# Designing an antibody against a RelE family toxin

The target is the RelE family toxin component of a Flavobacteriales toxin-antitoxin system.

Target sequence: MWKLEWTPEAEMQYYDILSYWTNHNKSNSYSMKIMNEVEKSEDLLIYNPFIGQEHYLSTPYFKIRSLLVLKNFSIIYRITEKIEILSFWDNRNDPTKLERLTL

Starting antibody Fv, numbered sequentially along its heavy (H:) and light (L:) chains: VH: EVQLVESGGGLVQPGGSLRLSCAASGFTFPYYSMHWVRQAPGKGLEWVASILVFIDLKSYADSVKGRFTISADTSKNTAYLQMNSLRAEDTAVYYCARTTGPFNIRYGLAYWGQGTLVTVSS VL: DIQMTQSPSSLSASVGDRVTITCRASQSVSLYLAWYQQKPGKAPKLLIYSVDYLQSGVPSRFSGSRSGTDFTLTISSLQPEDFATYYCQQSRSLPWTFGQGTKVEIK

Backbone model:
């Protein structure tokens, strides 16, 4: 099984999404659903990190993969000796903001 | 530096109530889950309750459901455990604890307070 | 609920001995297994999380391993400060559950 770590930036994005939906809905039920699906996704990645699709921001020197969560979110990650979660991304956001991962 | 300081323990009669406090410092309190773990004299560790502060998600051990309420006050960086209908088997040292990371409850409890003793006795 | 069965309940050992403590989960906990050390009158101290990640400040003589639902804490060469009670804990799902503890005593 693979080790899995979140970057500080990815952790903040995940926290912000959970907080946003809890405040917007005046309920934590959707945030719990997101958390449960992220936990399932982490379990899948730990057993096989190659299940995600190669992301269009990949370069020959920096390979990025994406795994869909609840249709509206993506786990953006790379594989080294470990799985590194680079972003928890709302797919409705401006995609140019995600380009910072390759800079 | 991360610090957790429990208070509010003491002697109480069966059926009584106590409120425990866990004052937190050295981290961004709303980002984390806070946990209560208890240890009866001469016994092992038992998880009691958790709160994921930023979404107010509360969970309880079956042994305390309906009697205990966990809460947090982000303006005071403090978690609480309201304990009602206390029983002799609730006698324990109560620890508050925080996980290693801000929202991931699955990496164990890296930071612990010193504990506060609750004694439920006639 | 996931039950954690820890063995042995106690052991006696000498400084320098290799010590092995085992913990069995009643169902899969994936990699979400932690080990704690507790000395009398003190709070537990996290030693290892995610089966084999050493917490910061923990000596390298401590190691963890997994085989299916069986988990092992190993102390490669027991030191005087290692006489304590050790607990495993699953953090896969709530309610979190601890093993019963293993007391390591001086022989």
């Amino acid at each position: 099984m693979w080790k899995l770590e979140w970057t500080p930036e990815a952790e903040m994005q995940y926290y912000d999404i959970l907080s946003y939906w809890t405040n917007h809905n005046k309920s934590n039920s959707y945030s719990m659903k997101i958390m449960n699906e992220v936990e399932k996704s982490e379990d899948l990645l730990i057993y096989n990190p190659f299940i995600g699709q190669e992301h269009y921001l990949s370069t020959p020197y920096f390979k990025i993969r994406s795994l869909l969560v609840l249709k509206n979110f993506s786990i953006i990650y790379r594989i080294t000796e470990k799985i590194e979660i680079l972003s928890f991304w709302d797919n409705r956001n401006d995609p140019t903001k995600l380009e910072r991962l390759t800079l | 530096e991360v610090q957790l300081v429990e208070s509010g323990g003491g002697l109480v009669q069966p059926g009584g109530s106590l409120r425990l406090s866990c004052a937190a410092s050295g981290f961004t309190f709303p980002y984390y889950s806070m946990h209560w773990v208890r240890q009866a004299p001469g016994k092992g560790l038992e998880w009691v309750a958790s709160i994921l502060v930023f979404i107010d998600l509360k969970s309880y051990a079956d042994s305390v459901k309906g009697r205990f309420t966990i809460s947090a006050d982000t303006s005071k960086n403090t978690a609480y455990l309201q304990m009602n209908s206390l029983r002799a088997e609730d006698t324990a040292v109560y620890y508050c604890a925080r996980t290693t990371g801000p929202f991931n409850i699955r990496y164990g409890l890296a930071y612990w307070g010193q504990g506060t003793l609750v004694t439920v006795s006639s | 609920d996931i039950q954690m069965t820890q063995s042995p309940s106690s052991l006696s050992a000498s400084v320098g001995d290799r010590v092995t403590i085992t913990c069995r989960a009643s169902q899969s906990v994936s990699l979400y297994l932690a080990w704690y050390q507790q000395k009398p009158g003190k709070a537990p101290k996290l030693l290892i999380y995610s089966v084999d990640y050493l917490q910061s400040g923990v000596p390298s003589r401590f190691s963890g391993s997994r085989s299916g639902t069986d988990f092992t804490l190993t102390i490669s060469s027991l030191q005087p400060e290692d006489f304590a009670t050790y607990y495993c804990q699953q953090s896969r799902s709530l309610p979190w559950t601890f093993g019963q503890g293993t007391k390591v005593e001086i022989k």

All structures and outcomes here are computed, and none has been measured experimentally.

## CDR-L1 and CDR-H2

Problem 1. L:Ser30 only grazes the target's Met1 and Asp43. What does the substitution L:S30K do?

Solution. Predicted binding is about the same, so the starting design stays. Lysine packs against both residues, and H:Pro102 meets target Tyr15. No salt bridge forms with Asp43, which may explain why the charge adds little.

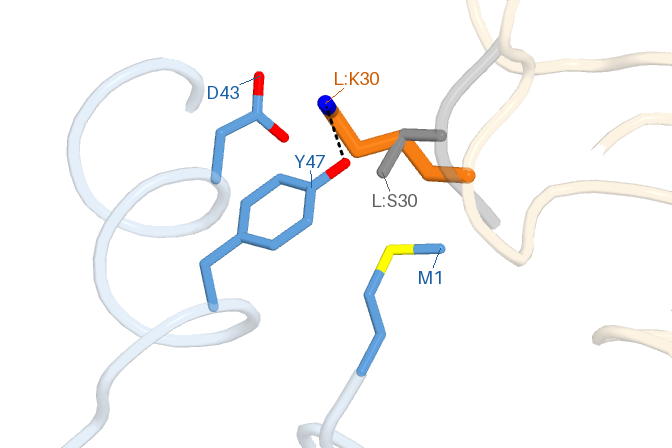
L:S30K near Met1, Asp43 and Tyr47, with the old side chain gray, the new one orange and target residues blue. In every panel, a dashed line is a polar contact in that particular model; some don't hold up in repeat predictions, and the text doesn't count them.

Problem 2. H:Leu52 rests on target Met35. H:Ile55 packs against Leu18 and Thr22 and makes a backbone hydrogen bond to Asn28. How do H:L52E and H:I55L fare together?

Solution. The pair underperforms badly in silico and yields no reliable model of the complex. Burying a carboxylate against methionine is probably costly, but this trial cannot separate the substitutions.

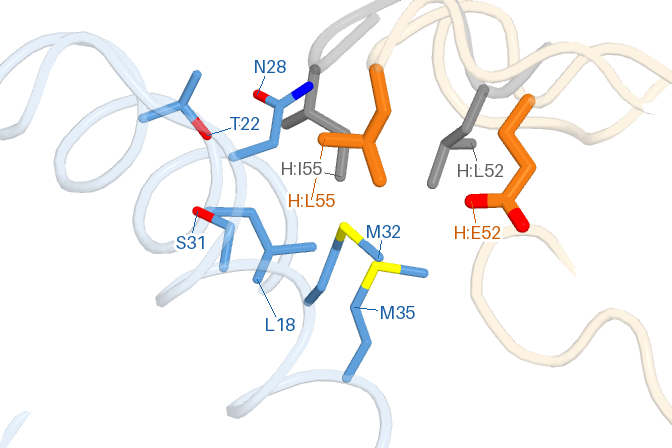
H:L52E and H:I55L near target Leu18, Thr22, Asn28 and Met35.

## CDR-H1 and the base of CDR-H3

Problem 3. H:Tyr31 lies against target Met12 and Tyr15. What happens when H:Y31F removes its hydroxyl?

Solution. Predicted binding holds level, and tyrosine stays. Phenylalanine keeps both contacts, suggesting that the hydroxyl contributes little.

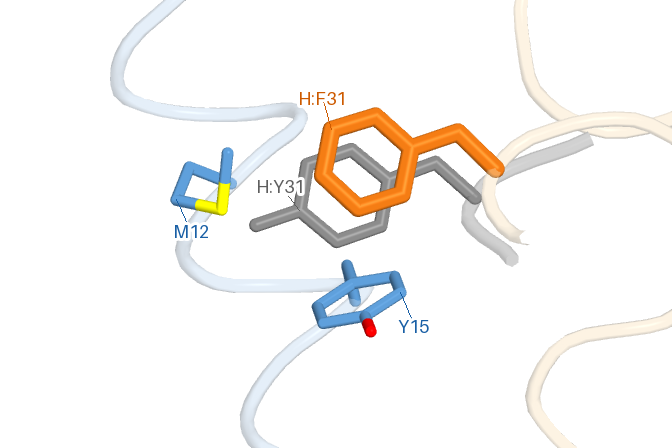
H:Y31F beside target Met12 and Tyr15.

Problem 4. H:Thr99 has no lasting contact with the target. What comes of H:T99Q?

Solution. The prediction hardly moves, and threonine remains. Glutamine also fails to engage the target, so its longer polar side chain apparently offers nothing here.

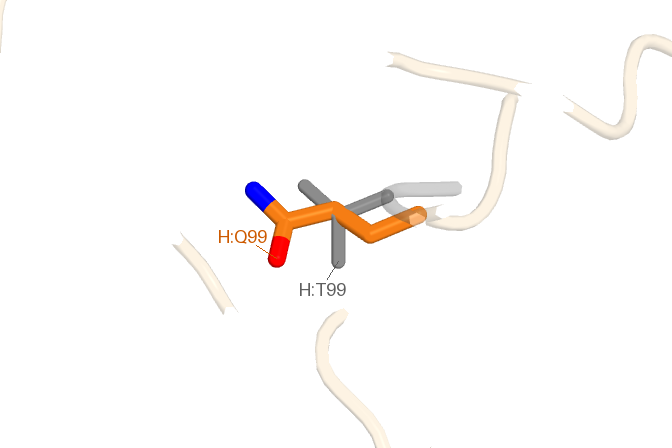
H:T99Q, with no target residue close enough to draw.

Problem 5. H:Pro30 brushes target Tyr15. How does H:P30W compare?

Solution. It performs about equally in silico and is not kept. Tryptophan packs against Tyr15 and hydrogen bonds to it, but H:Tyr107 loses its hydrogen bond to the backbone of target Leu4. These changes may cancel.

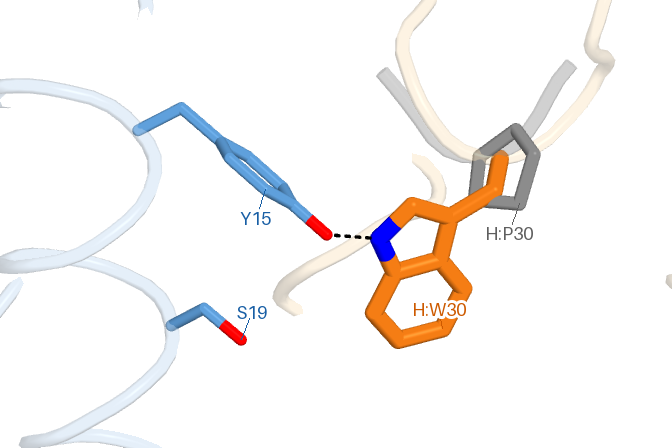
H:P30W near target Tyr15 and Ser19.

Problem 6. H:Y31L replaces the ring that touches target Met12 and Tyr15 with an aliphatic side chain. What follows?

Solution. Predicted binding is essentially unchanged, and tyrosine again stays. Leucine keeps Tyr15 but loses Met12. Taken with the phenylalanine result, this suggests a position tolerant of different hydrophobic shapes.

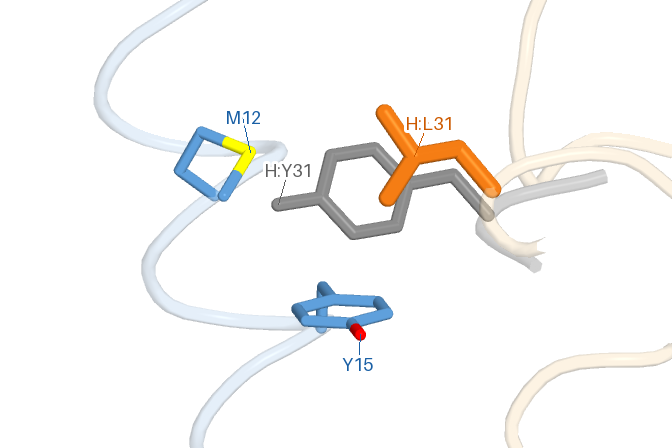
H:Y31L beside target Met12 and Tyr15.

## CDR-H2, CDR-H3 and the light chain loops

Problem 7. H:Ile55 sits against target Leu18 and Thr22, its backbone bonded to Asn28. What is the effect of H:I55Y?

Solution. The predicted loss is large, and the antibody finds no convincing placement. Tyrosine may be too bulky for the space against this helix.

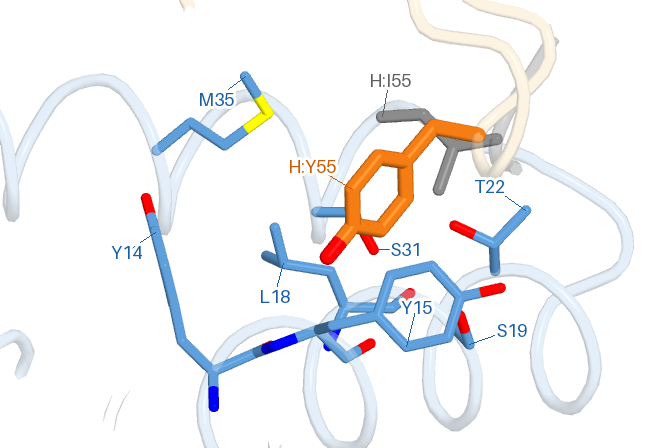
H:I55Y laid onto the earlier design's pose, near target Leu18, Thr22 and Met35.

Problem 8. H:Pro102 skims target Glu11, while L:Leu94 makes no steady contact. What do H:P102R and L:L94R do together?

Solution. They are predicted to strengthen binding, and both enter the best design so far. H:Arg102 packs on target Tyr15, and L:Arg94 lightly touches Met35 and Glu39. H:Phe103 gains a backbone hydrogen bond to Tyr15, while H:Tyr31 leaves that residue and H:Arg106 loses its salt bridge to Glu39. Positive charge plausibly suits this acidic surface, though neither arginine can be credited individually.

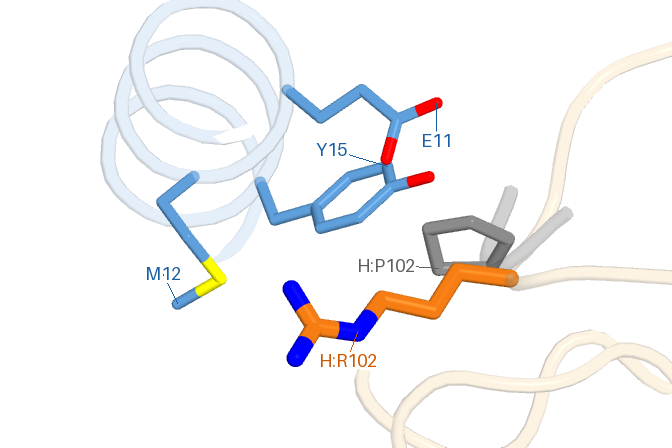
H:P102R near target Glu11, Met12 and Tyr15.

Problem 9. H:Arg106 now only grazes target Leu4 and Trp6, and L:Ser93 has no stable contact. How do H:R106P and L:S93G fare?

Solution. Predicted binding is weaker, so both are dropped. Neither new residue engages the target, though H:Tyr31 returns to Tyr15. Lost charge or altered loop flexibility could be responsible, and the pairing leaves the cause open.

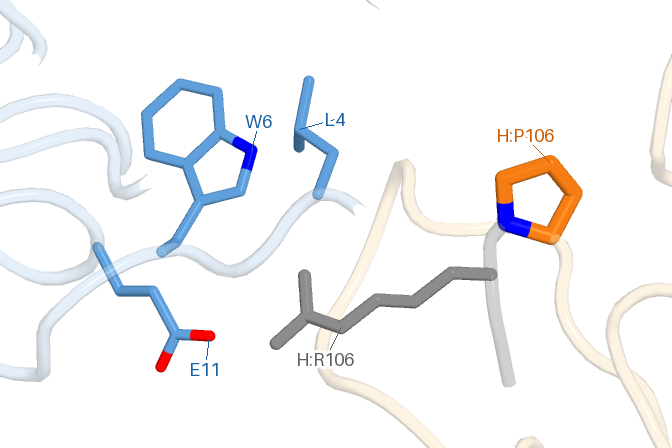
H:R106P near target Leu4, Trp6 and Glu11.

Problem 10. H:Ile55 contacts target Leu18, Thr22 and Asn28, and L:Tyr32 packs on Ile46. What results from H:I55L with L:Y32D?

Solution. The combination underperforms in silico. Leucine keeps Thr22 and Asn28 but trades Leu18 for Ser31, while aspartate makes no steady contact. H:Asp56 also loses its backbone hydrogen bond to Asn28, and H:Arg102 leaves Tyr15. Each site gives up hydrophobic packing, so either substitution could be to blame.

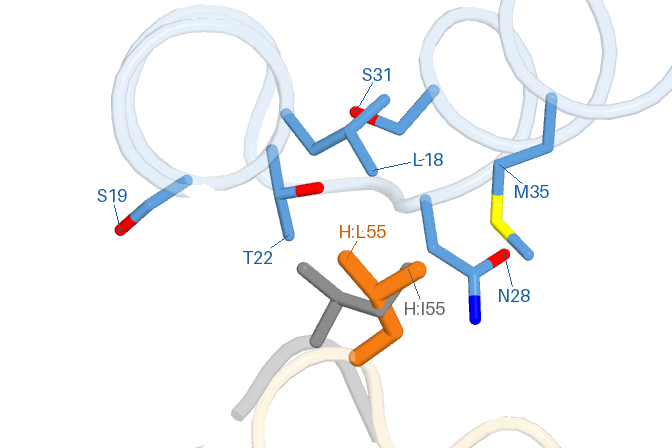
H:I55L near target Leu18, Thr22, Asn28 and Ser31.

Problem 11. H:Arg106 has only glancing contact with target Leu4 and Trp6. What does H:R106N do alone?

Solution. It is predicted to weaken binding. Asparagine stays clear of the target, and H:Arg102 and H:Phe103 lose their interactions with Tyr15 as H:Tyr31 regains its own. The arginine may shape the loop or provide longer-range attraction.

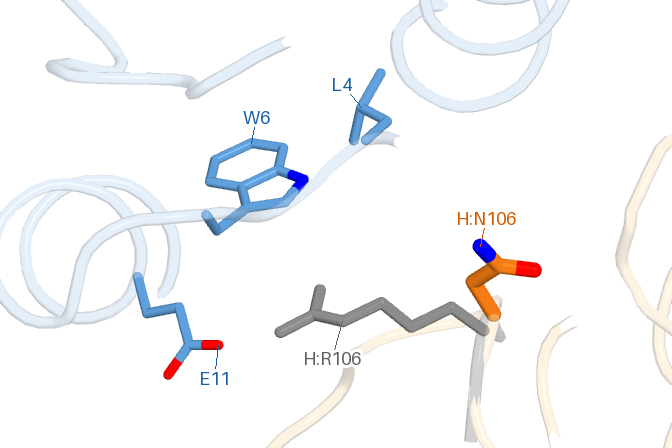
H:R106N near target Leu4, Trp6 and Glu11.

Problem 12. H:Phe54 packs against target Tyr15, Leu18 and Ser19. What happens when H:F54Y adds a hydroxyl?

Solution. The result is a predicted loss. Tyrosine retains only Tyr15, where H:Tyr31 again takes over from H:Arg102 and H:Phe103. Unlike position H:31, this site seems sensitive to a hydroxyl, perhaps because it pushes the ring off Leu18.

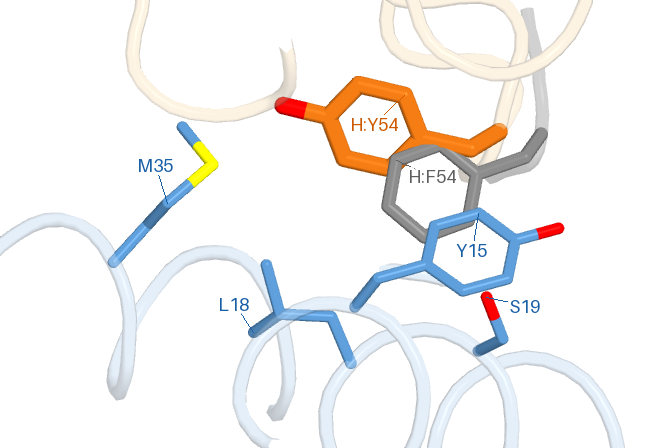
H:F54Y near target Tyr15, Leu18, Ser19 and Met35.

Problem 13. H:I55Q puts a polar amide where isoleucine meets target Leu18 and Thr22, beside the backbone bond to Asn28. How does it perform?

Solution. Predicted binding is much weaker, with no dependable pose. Since tyrosine also fares badly, the site probably needs a side chain that is both compact and nonpolar.

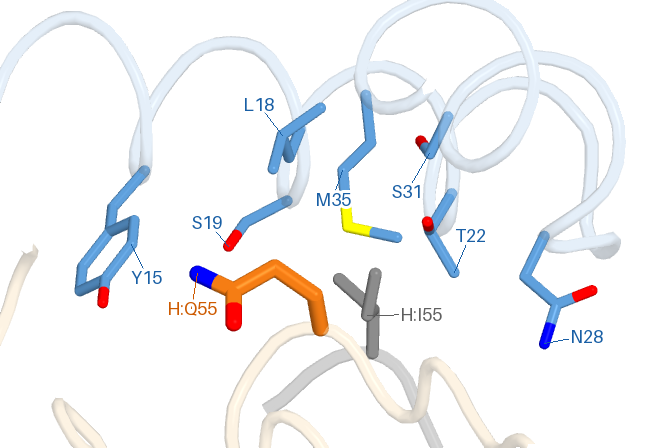
H:I55Q near target Leu18, Thr22 and Asn28.

## CDR-L1 and CDR-H3

Problem 14. L:Ser30 lightly touches target Met1, Asp43 and Ile46. What does L:S30I change?

Solution. It outperforms the best design so far in silico and is carried forward. Isoleucine packs against all of these and Tyr47. Elsewhere, H:Asn104 packs on Met35 and hydrogen bonds to Glu39, and H:Tyr31 replaces H:Arg102 and the H:Phe103 backbone at Tyr15. A branched hydrophobe likely fills this largely nonpolar patch better than serine, whereas lysine, in an earlier background, did not pack on Ile46 or Tyr47.

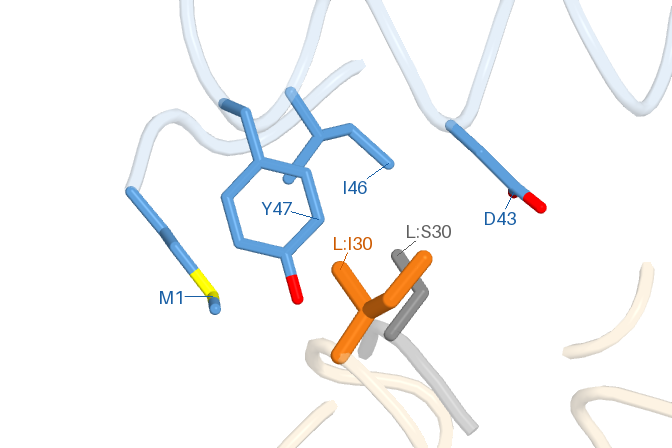
L:S30I beside target Met1, Asp43, Ile46 and Tyr47.

Problem 15. H:Phe103 lies against target Glu11 and Tyr15. What is the outcome of H:F103E?

Solution. Predicted binding weakens, so phenylalanine stays. Glutamate packs on Glu11 and makes a backbone hydrogen bond to it, but brings like charges together. Although H:Arg102 gains a backbone bond to Tyr15, H:Tyr31 loses Met12 and Tyr15, and H:Asn104 leaves Met35. Repulsion and lost packing are the likely costs.

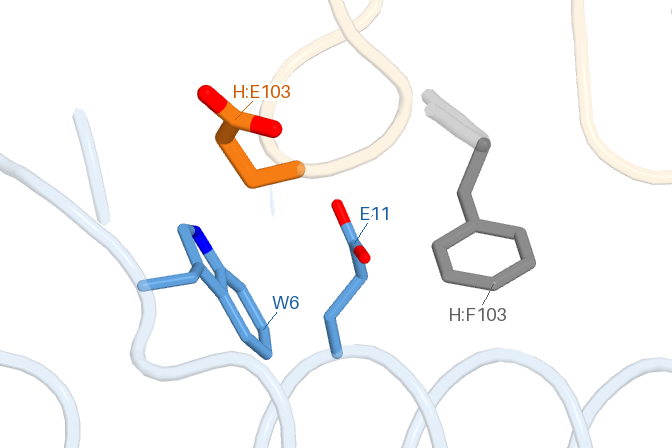
H:F103E near target Trp6 and Glu11, with the old binder laid onto the new pose.

Problem 16. H:Arg106 now packs on target Glu39, hydrogen bonds to its backbone, and forms salt bridges with Glu42 and Asp43. How does H:R106K compare?

Solution. It underperforms in silico. Lysine keeps only the packing on Glu39, and H:Asn104 loses Met35 and Glu39, though H:Phe103 reaches Tyr14. Charge alone appears insufficient: arginine's reach and broad guanidinium group may matter, consistent with the asparagine result.

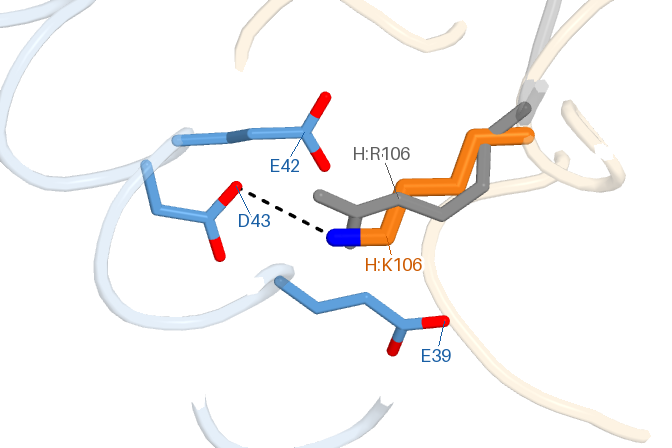
H:R106K beside target Glu39, Glu42 and Asp43.

Problem 17. H:Arg102 packs against target Glu11 and forms a salt bridge with it, while H:Phe103 touches Glu11 and Tyr15. What do H:R102G and H:F103L do together?

Solution. Predicted binding stays about level, and neither is adopted. Glycine only brushes Tyr15, while leucine covers Glu11, Tyr14 and Tyr15. H:Tyr31 loses Met12, and H:Asn104 loses Met35 and its hydrogen bond to Glu39. Leucine's packing may offset these losses, or the salt bridge may be worth little.

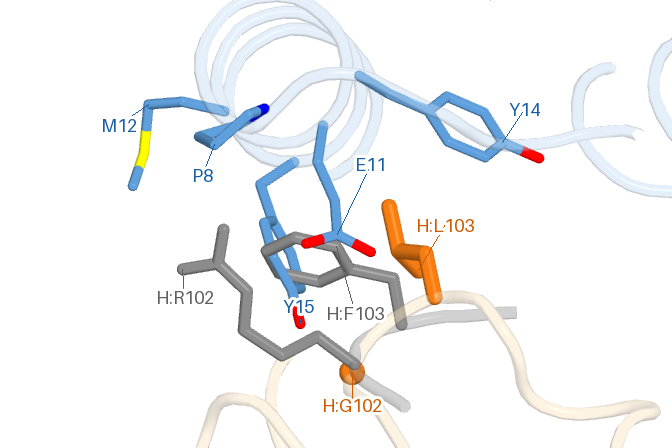
H:R102G and H:F103L near target Glu11, Tyr14 and Tyr15.

Problem 18. H:Thr100 has no sustained contact with the target. What does H:T100R do?

Solution. It gives a predicted gain and is kept. Arginine makes no steady contact either, and H:Asn104 loses its hold on Met35 and Glu39, so the contacts do not explain the result. An effect on loop shape or overall charge is possible.

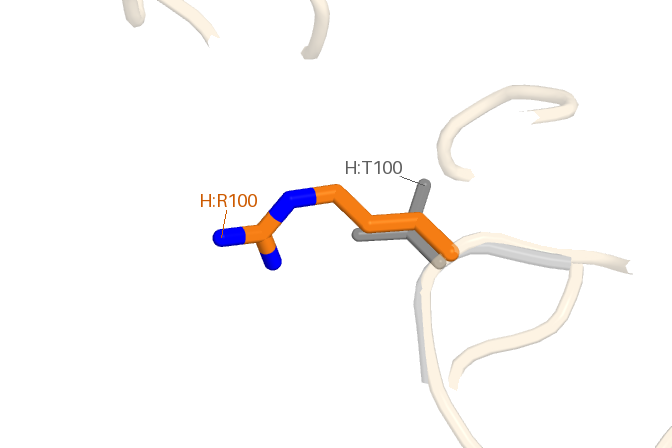
H:T100R, with no target residue near enough to draw.

## The whole interface

The best design overall carries H:T100R, H:P102R, L:S30I and L:L94R, and its predicted binding is much stronger than the starting antibody's.

Final sequence: VH: EVQLVESGGGLVQPGGSLRLSCAASGFTFPYYSMHWVRQAPGKGLEWVASILVFIDLKSYADSVKGRFTISADTSKNTAYLQMNSLRAEDTAVYYCARTRGRFNIRYGLAYWGQGTLVTVSS VL: DIQMTQSPSSLSASVGDRVTITCRASQSVILYLAWYQQKPGKAPKLLIYSVDYLQSGVPSRFSGSRSGTDFTLTISSLQPEDFATYYCQQSRSRPWTFGQGTKVEIK

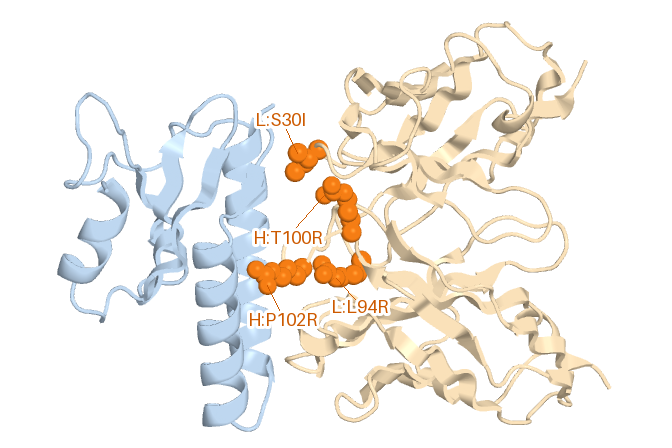
The final complex, with the target pale blue, the binder pale orange and side chains that differ from the start as orange spheres.

The predictions favor closely fitted hydrophobic side chains over the target's Tyr15, Leu18, Thr22, Met32 and Met35. H:Leu52, H:Phe54, H:Ile55 and H:Leu57 supply them, with backbone hydrogen bonds from H:Ile55 and H:Asp56 to Asn28. The patch around Met1, Ile46 and Tyr47 favors isoleucine at L:30, flanked by L:Leu31 and L:Tyr32. Positions H:31 and H:103 seem to accept more than one hydrophobic shape.

Across the acidic surface, the models favor arginine, especially H:Arg106 against Glu42 and Asp43. H:Arg102 pairs with Glu11, L:Arg94 with Glu39 and L:Arg92 with Asp43, though their individual worth is unresolved. L:Asp52 complements target Lys3, and H:Arg100 is favored without direct contact.

The predictions argue against bulky or polar residues at H:55, a hydroxyl at H:54, a negative charge at H:103 beside Glu11, and replacing H:Arg106, even with lysine.